# Redesigning a minibinder against a DUF493 protein

The target is a DUF493 domain-containing protein from Bacteroidota.

Target sequence: MEQEEEKDFYDRLRKELAESTSWPSDYLFKFIVATDDNKIQTIHKIFDNSGAVIESRQSRKGKYTSISVTIHLADPDAVIEYYKQVSRIEGVISL

Starting binder sequence: PFKKVYALVALYQFIKIAKEVLEPYGIDTSGLKFESVSKETLFNDYNLVKKIADKLGGEKAPIRRFLEISKEQKKIAFQ

Computed backbone of the complex, before any changes:
């Protein structure tokens, strides 16, 4: 049930990515998480050796961290793989 | 060029987390559907989850954190 929704989501995401631009292309990820150094470090590690430019900003009270990742990717499947890896981090919200 | 992509991601994330937060309280989440992406759908789903979270009163911190982030995601996805 949940697996069927997840598969449908990624199938729709792949189609939408392919229709949005030609590939290779730059892509901007934006993640939001309750501020946690371990989770932020994990996001950095996911994008190691990718050529990504990563910028972090905290909310006014420091309660949340916004992480923007700009990266040049070959195709929609590359984008989806990063979404899948980040999605395993508890409490990280993908935009 | 990626507005529809961002809207799709935001909707899926919202529904997934809302179900995870609400199911331990025995609340029926079948009305939260991933089938349609629109400004109204995201707004209605957010308000429903907020009303339920306010009434429950229990573990508010995870629910409030999710709702604060989801409000920002909806602004970005549909602006």
């Amino acid at each position: 049930m949940e697996q069927e929704e997840e598969k449908d989501f990624y199938d729709r995401l792949r189609k939408e990515l392919a229709e949005s631009t030609s590939w290779p292309s730059d892509y901007l990820f934006k993640f939001i998480v309750a501020t946690d150094d371990n989770k932020i470090q994990t996001i950095h590690k996911i994008f190691d050796n990718s050529g990504a430019v990563i910028e972090s900003r905290q909310s006014r009270k420091g309660k949340y961290t916004s992480i923007s990742v700009t990266i040049h990717l070959a195709d929609p499947d590359a984008v989806i793989e990063y979404y899948k890896q980040v999605s395993r981090i508890e409490g990280v919200i993908s935009l | 060029p990626f507005k529809k992509v961002y809207a799709l991601v935001a909707l899926y994330q919202f529904i997934k987390i809302a179900k995870e937060v609400l199911e331990p309280y025995g609340i029926d989440t079948s009305g939260l559907k991933f089938e349609s992406v629109s400004k109204e759908t995201l707004f209605n789903d957010y308000n429903l989850v907020k009303k339920i979270a306010d009434k429950l009163g229990g573990e508010k911190a995870p629910i409030r954190r999710f709702l604060e982030i989801s409000k920002e995601q909806k602004k970005i996805a549909f602006q």

All structures and outcomes here are computed predictions, and none has been confirmed by experiment.

## Round 1: Y12H and R64A

Y12H in the binder's first helix and R64A in its third together leave the ranking about level. Binder Tyr12 rests against target Glu6 and Phe9. Histidine keeps a ring against Phe9 and forms a hydrogen bond to Glu6, which may make it a fair replacement. Binder position 64 has no consistent contact as either arginine or alanine. The starting design remains the parent, the design on which the next substitutions are made.

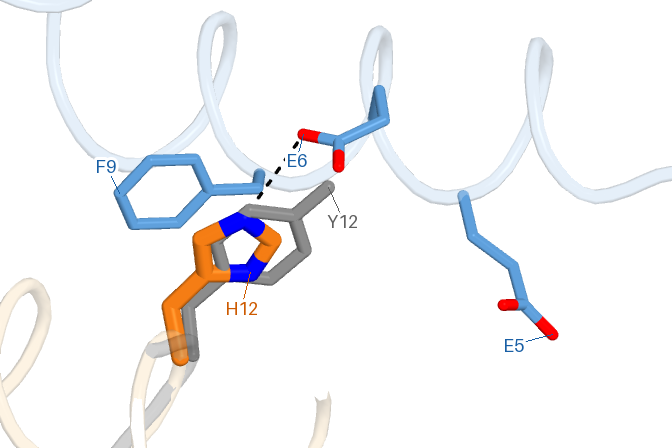
Y12H beside target Glu5, Glu6 and Phe9, with the old side chain in gray, the new one in orange and target residues in blue. Only one of the repeated predictions is pictured each time, with dashes for its possible hydrogen bonds; a bond that most other predictions lack is treated as absent in the text.

## Round 2: R65Q

On its own, R65Q in the third helix is predicted to be harmless but no help. Binder Arg65 lies against target Ala34 and Tyr64, whereas the shorter, neutral glutamine reaches only Tyr64. Neither the positive charge nor the Ala34 contact seems essential at this position. The parent is unchanged.

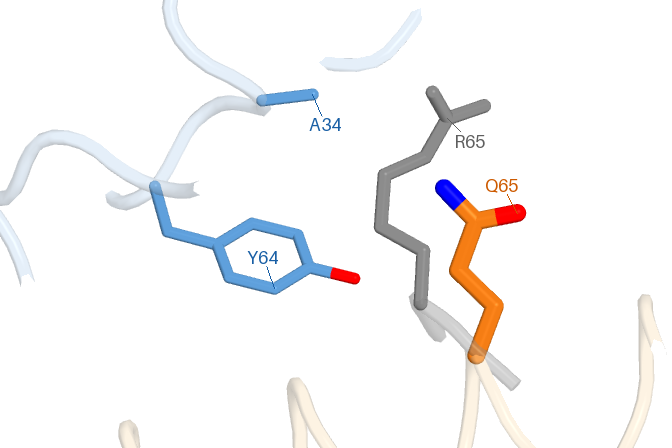
R65Q with target Ala34 and Tyr64.

## Round 3: D45Y and R65Q

R65Q returns alongside D45Y in the second helix, and the pair ranks far better. Binder Gln65 now sits against target Ile32 and Tyr64 and hydrogen-bonds to the latter. Elsewhere, binder Gln13 gains a hydrogen bond to the backbone of target Ser94, and the backbone of binder Phe34 gains one to target Glu5.

Since R65Q alone makes little difference, the gain points to D45Y, by itself or in concert with Gln65. Yet position 45 has no lasting target contact before or after, so the tyrosine may act indirectly, perhaps by changing how the helices settle. Both substitutions enter the new parent.

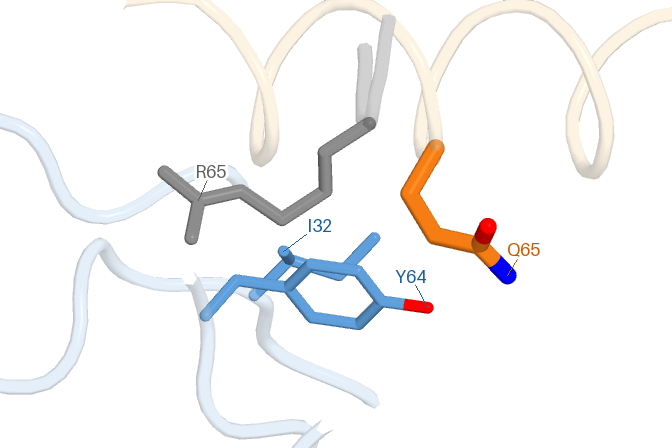
R65Q with target Ile32 and Tyr64, the old binder superimposed on the new pose.

## Round 4: Y12N and P62K

Combining Y12N with P62K gives a large predicted loss. Binder Pro62, in the third helix, fits its compact ring against target Val33, Ala34 and Tyr64, and the flexible, charged lysine retains only Tyr64. Binder Asn12 keeps target Phe9 but gives up Glu6. Packing thins at two separate patches, and either or both could be responsible. Neither substitution is kept.

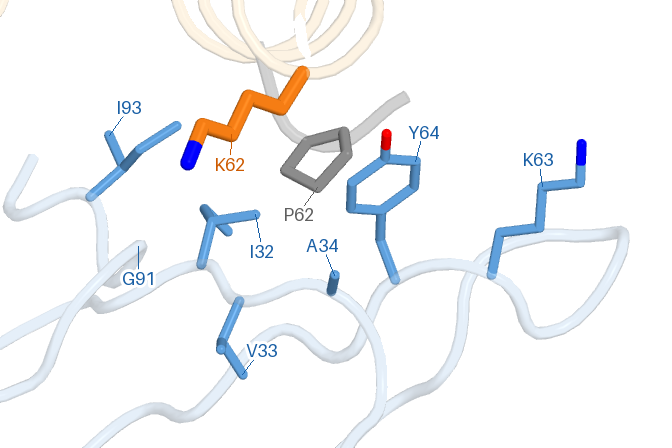
P62K among target residues including Val33, Ala34 and Tyr64.

## Round 5: V9K and Y12E

The predicted effect of V9K with Y12E, both in the first helix, is neutral. Binder Val9 nestles among target Leu13, Tyr83, Ser94 and Leu95. Lysine keeps Tyr83 and Ser94 and trades the leucines for target Phe9. Binder Glu12 also touches Phe9 but leaves target Glu6, so losing that contact need not be costly. The new opposite charges lie about a helical turn apart and might compensate for each other. The parent stays.

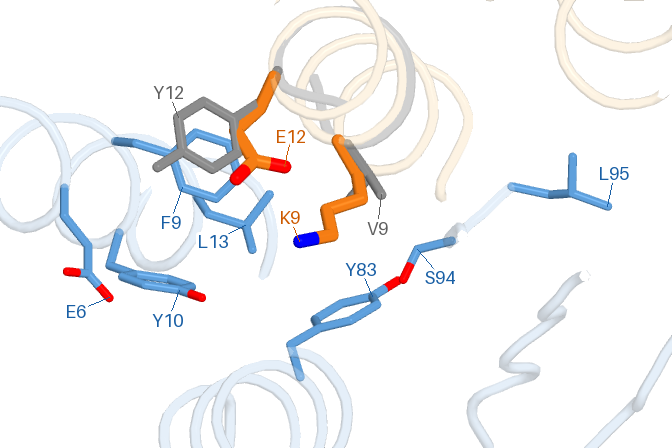
V9K and Y12E with target Glu6, Phe9, Leu13, Tyr83, Ser94 and Leu95.

## Round 6: Y12L and A61S

The design carrying Y12L and A61S is inferior by the score. Binder Leu12 holds on to target Phe9 but not Glu6, while position 61 in the third helix shifts from target Lys63 to Tyr64. Binder Phe34 also slips away from target Asp8. Round 5 tolerates the loss of Glu6, so that alone is a doubtful explanation, and the two substitutions cannot be judged separately. Both are dropped.

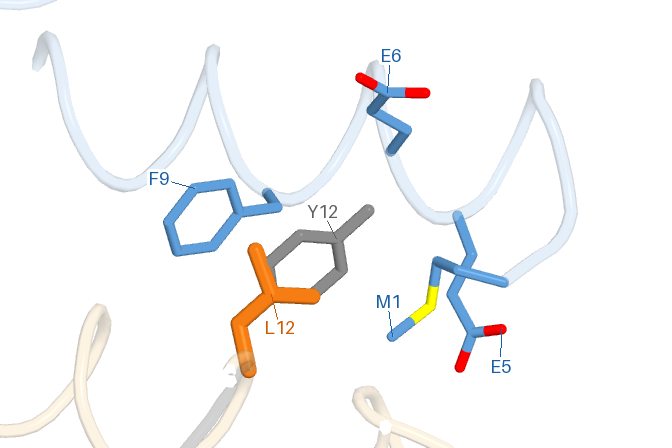
Y12L near target Met1, Glu5, Glu6 and Phe9.

## Round 7: I17H, K33Q and F34Y

With I17H in the first helix and K33Q and F34Y in the following loop, the design ranks far worse. Binder Phe34 lies across target Glu5, Asp8, Phe9 and Arg12, and Tyr34 loses both the Asp8 contact and the backbone hydrogen bond to Glu5. Binder His17 still meets target Ile93, though a polar ring may suit that hydrophobic partner poorly. Binder position 33 only grazes Glu5 in either form. Any of the three could contribute, and the parent is retained.

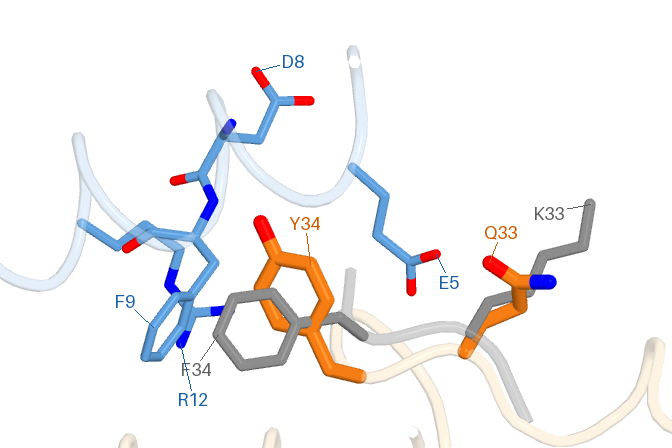
F34Y and K33Q with target Glu5, Asp8, Phe9 and Arg12.

## Round 8: Q73M

The single substitution Q73M, in the third helix, is predicted to be very harmful. In the parent, Gln73 merely brushes target Leu95, and methionine finds no stable partner. The larger changes are remote: binder Gln13 loses its hydrogen bond to the target Ser94 backbone, and binder Pro62 leaves target Ala34 and Tyr64. This suggests that glutamine helps set the binder's overall placement despite its slight contact. Gln73 stays.

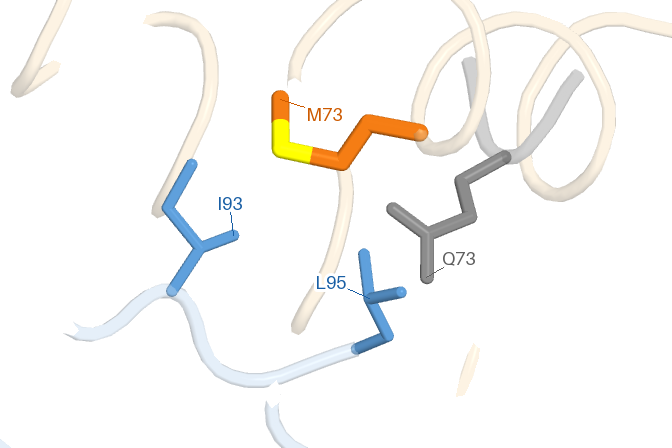
Q73M with target Ile93 and Leu95, the old binder overlaid on the new pose.

## Round 9: P1Y, V9Y and F34W

Three bulky aromatic substitutions, P1Y, V9Y and F34W, have a strongly negative predicted effect. At the binder's N-terminus, Tyr1 preserves the backbone hydrogen bond to target Ser20. Binder Tyr9 exchanges target Leu13 and Leu95 for Phe9, and binder Trp34 keeps its packing partners but loses the backbone bond to target Glu5. Binder Lys4, Val5 and Tyr12 also shed contacts, as might happen if added bulk displaced the first helix. No one substitution can be blamed, and none is carried forward.

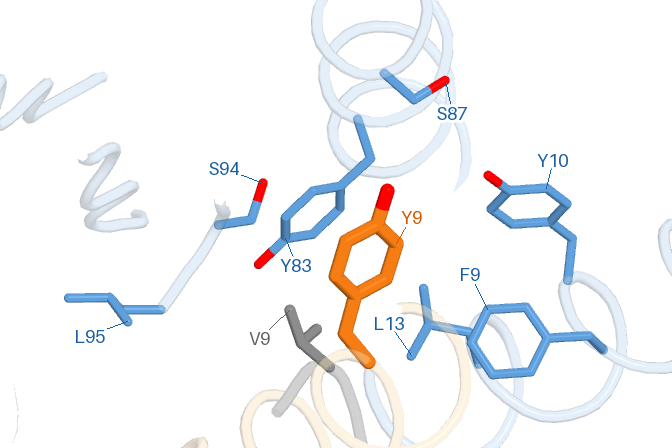
V9Y among target residues including Phe9, Leu13, Tyr83, Ser94 and Leu95.

## Round 10: V9N, E35D and E59D

V9N, together with the loop substitutions E35D and E59D, yields a predicted gain. In place of valine's largely hydrophobic packing, binder Asn9 touches target Phe9 and hydrogen-bonds to target Ser94 and to the backbones of Ser94 and Leu95. A short amide can both donate and accept hydrogen bonds, which plausibly suits this C-terminal tail.

Binder Glu35 sits near the like charges of target Glu5 and Asp8, whereas the shorter Asp35 only skims Asp8 and Arg12, possibly easing repulsion. Binder position 59 makes no regular contact either way. The credit belongs to the set, and all three pass into the new parent.

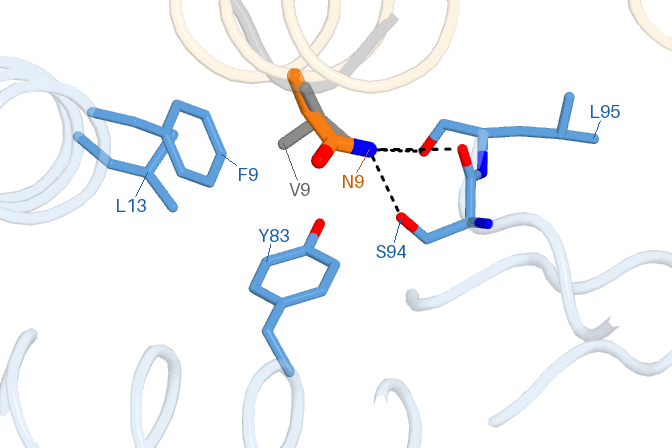
V9N with target Phe9, Leu13, Tyr83, Ser94 and Leu95.

## Round 11: G31K

G31K ranks about the same as the parent. Neither glycine nor lysine at this binder loop position engages the target consistently, so the added side chain probably points into solvent. The substitution is not adopted.

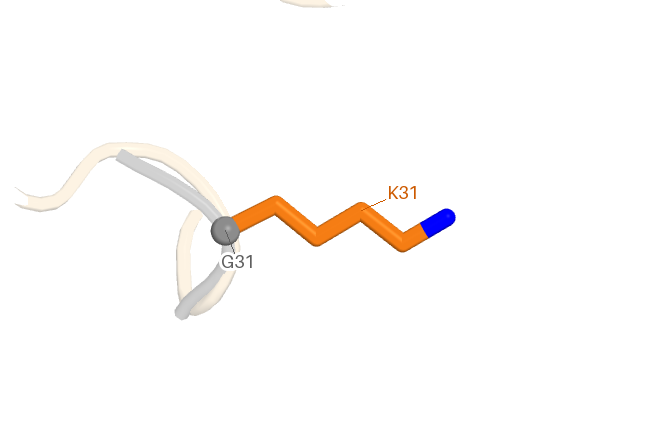
G31K, with no target residue near enough to draw.

## Round 12: K33V

A large predicted loss follows from K33V alone. Both lysine and valine make only glancing contact with target Glu5. However, neighboring binder Phe34 loses target Asp8, and binder Asn9 and Gln13 each lose a hydrogen bond to target Ser94. A beta-branched residue may reshape the loop, or lysine's charge may matter near this acidic stretch of the target. The second idea also fits round 7, which includes K33Q. The parent keeps Lys33.

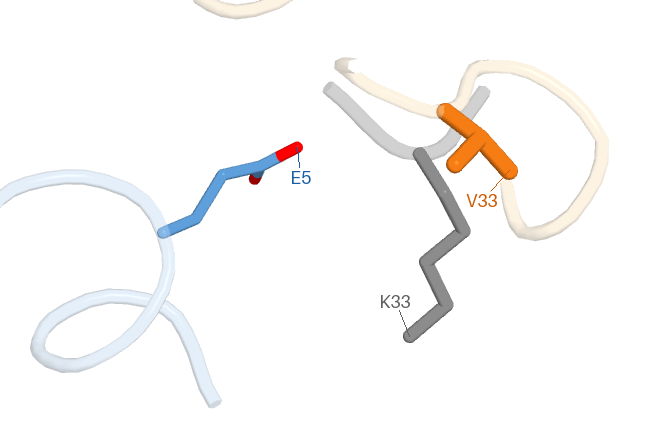
K33V beside target Glu5.

## Round 13: K74L

K74L, in the third helix, is superior by the score. Neither side chain has a persistent contact with the target, so the contacts do not explain the result. Leucine might stabilize the binder's own helical packing, but that is conjecture. This design becomes the parent.

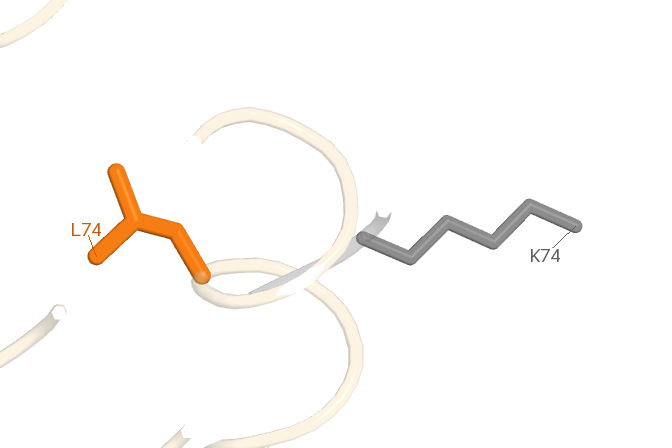
K74L with the old binder superimposed on the new pose and no target residue in drawing range.

## Round 14: I17L and F34V

Pairing I17L with F34V ranks far worse. Binder Leu17 meets target Ile93 just as isoleucine does. Binder Val34, however, gives up phenylalanine's packing against target Glu5, Phe9 and Arg12 and the backbone bond to Glu5, leaving only a faint touch on Arg12. Binder Asn9 also loses its bond to the target Leu95 backbone. Removing the broad ring is the likelier cause, although it is not tested alone. Both substitutions are discarded.

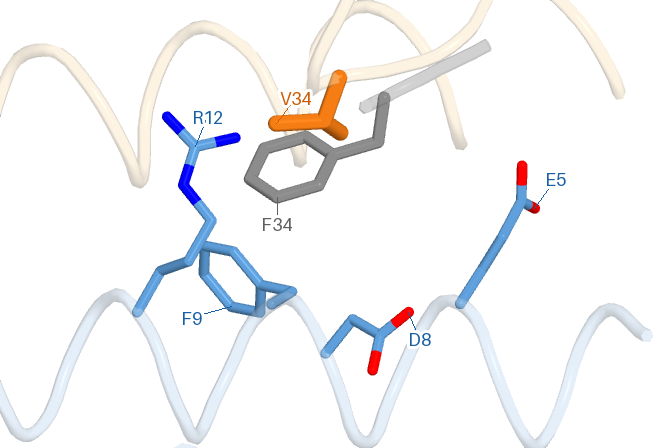
F34V with target Glu5, Asp8, Phe9 and Arg12.

## Round 15: K19S and Q65S

K19S in the first helix and Q65S in the third are together predicted to be very harmful. Binder Gln65 lies against target Ile32 and Tyr64 and hydrogen-bonds to Tyr64, which serine scarcely reaches. Binder Ser19 loses lysine's marginal contact with target Glu5, along with its complementary charge. Serine may simply be too short at one or both sites. The parent is unchanged.

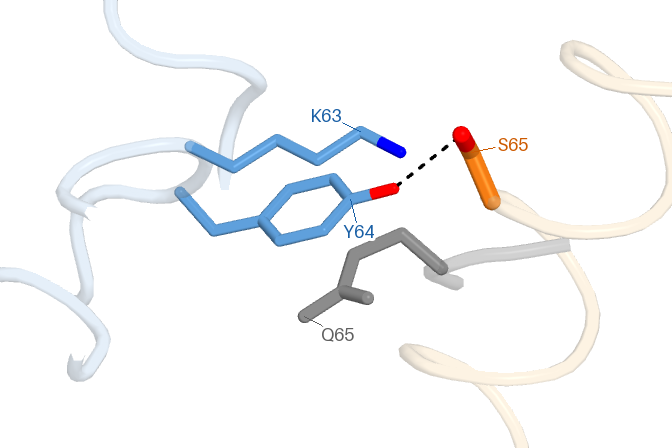
Q65S with target Lys63 and Tyr64, the old binder overlaid on the new pose.

## Round 16: V5I and L8I

V5I and L8I, both in the first helix, bring no appreciable predicted change. Binder Ile5 keeps valine's target partners, Leu13, Glu16, Leu17 and Tyr27. Binder Ile8 retains target Phe9 and Leu13 and swaps Arg12 for Glu16. This largely hydrophobic patch appears to accept similar aliphatic shapes, even though binder Pro1 loses its backbone bond to target Ser20. The parent keeps Val5 and Leu8.

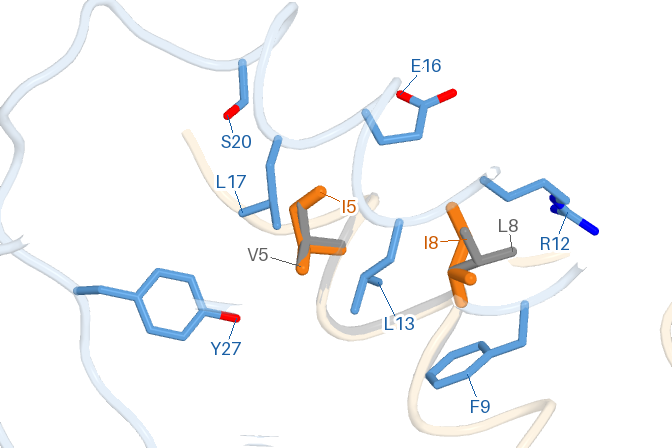
V5I and L8I with target Phe9, Arg12, Leu13, Glu16, Leu17 and Tyr27.

## Round 17: Q13R and I69E

The design with Q13R and I69E ranks roughly level with the parent. Binder Arg13 still lies against target Ser94 but moves its hydrogen bond to target Ser87, and binder Asn9 loses a bond to Ser94. In the third helix, Glu69 maintains isoleucine's contact with target Leu95, presumably through its methylene groups. Gains and losses may offset each other, and neither substitution is taken up.

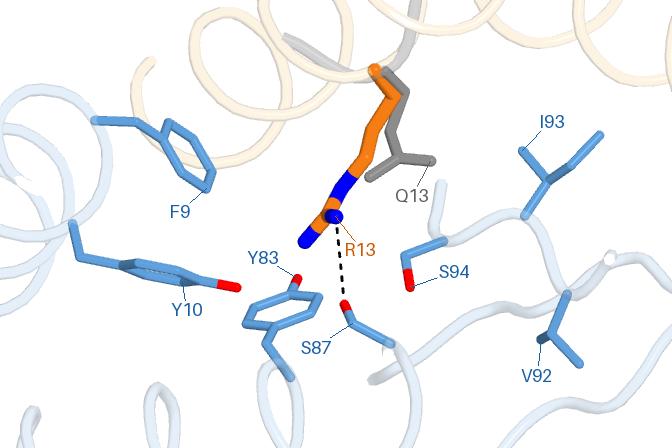
Q13R among target residues including Tyr83, Ser87, Ile93 and Ser94.

## The final design

The best design overall comes from round 13. It carries V9N, E35D, D45Y, E59D, R65Q and K74L, ranks far better than the start, and has a confidently predicted interface.

Final binder sequence: PFKKVYALNALYQFIKIAKEVLEPYGIDTSGLKFDSVSKETLFNYYNLVKKIADKLGGDKAPIRQFLEISKEQLKIAFQ

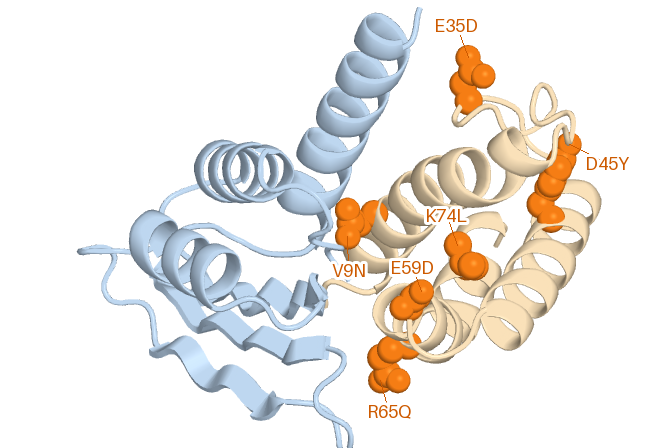
The whole final complex, with the target in pale blue, the binder in pale orange and side chains that differ from the start as orange spheres.

## What this target wants from a binder

The predictions favor a hydrophobic face, formed by binder Phe2, Val5, Tyr6 and Leu8, against target Phe9, Leu13, Leu17 and Tyr27. Isoleucine is tolerated at positions 5 and 8, while positions 2 and 6 are untested. Along the target's tail, the best design offers hydrogen-bonding amides, Asn9 and Gln13, to Ser94, and covers target Ile93 and Leu95 with binder Ile17, Phe66 and Ile69.

On the acidic stretch of the target's helix, the favored arrangement is binder Phe34 flanked by positive Lys33 and short Asp35, with binder position 12 touching target Phe9. Around target Tyr64, it is compact Pro62 and a polar side chain at 65 with the reach of glutamine. Tyr45 and Leu74 are favored too, despite having no steady contact with the target.

The clearest things to avoid are K33V and Q73M, each a large predicted loss on its own. On the weaker evidence of combined substitutions, the predictions also favor keeping Phe34 and Pro62, and avoiding a bulky aromatic at position 9 or a side chain as short as serine at 65.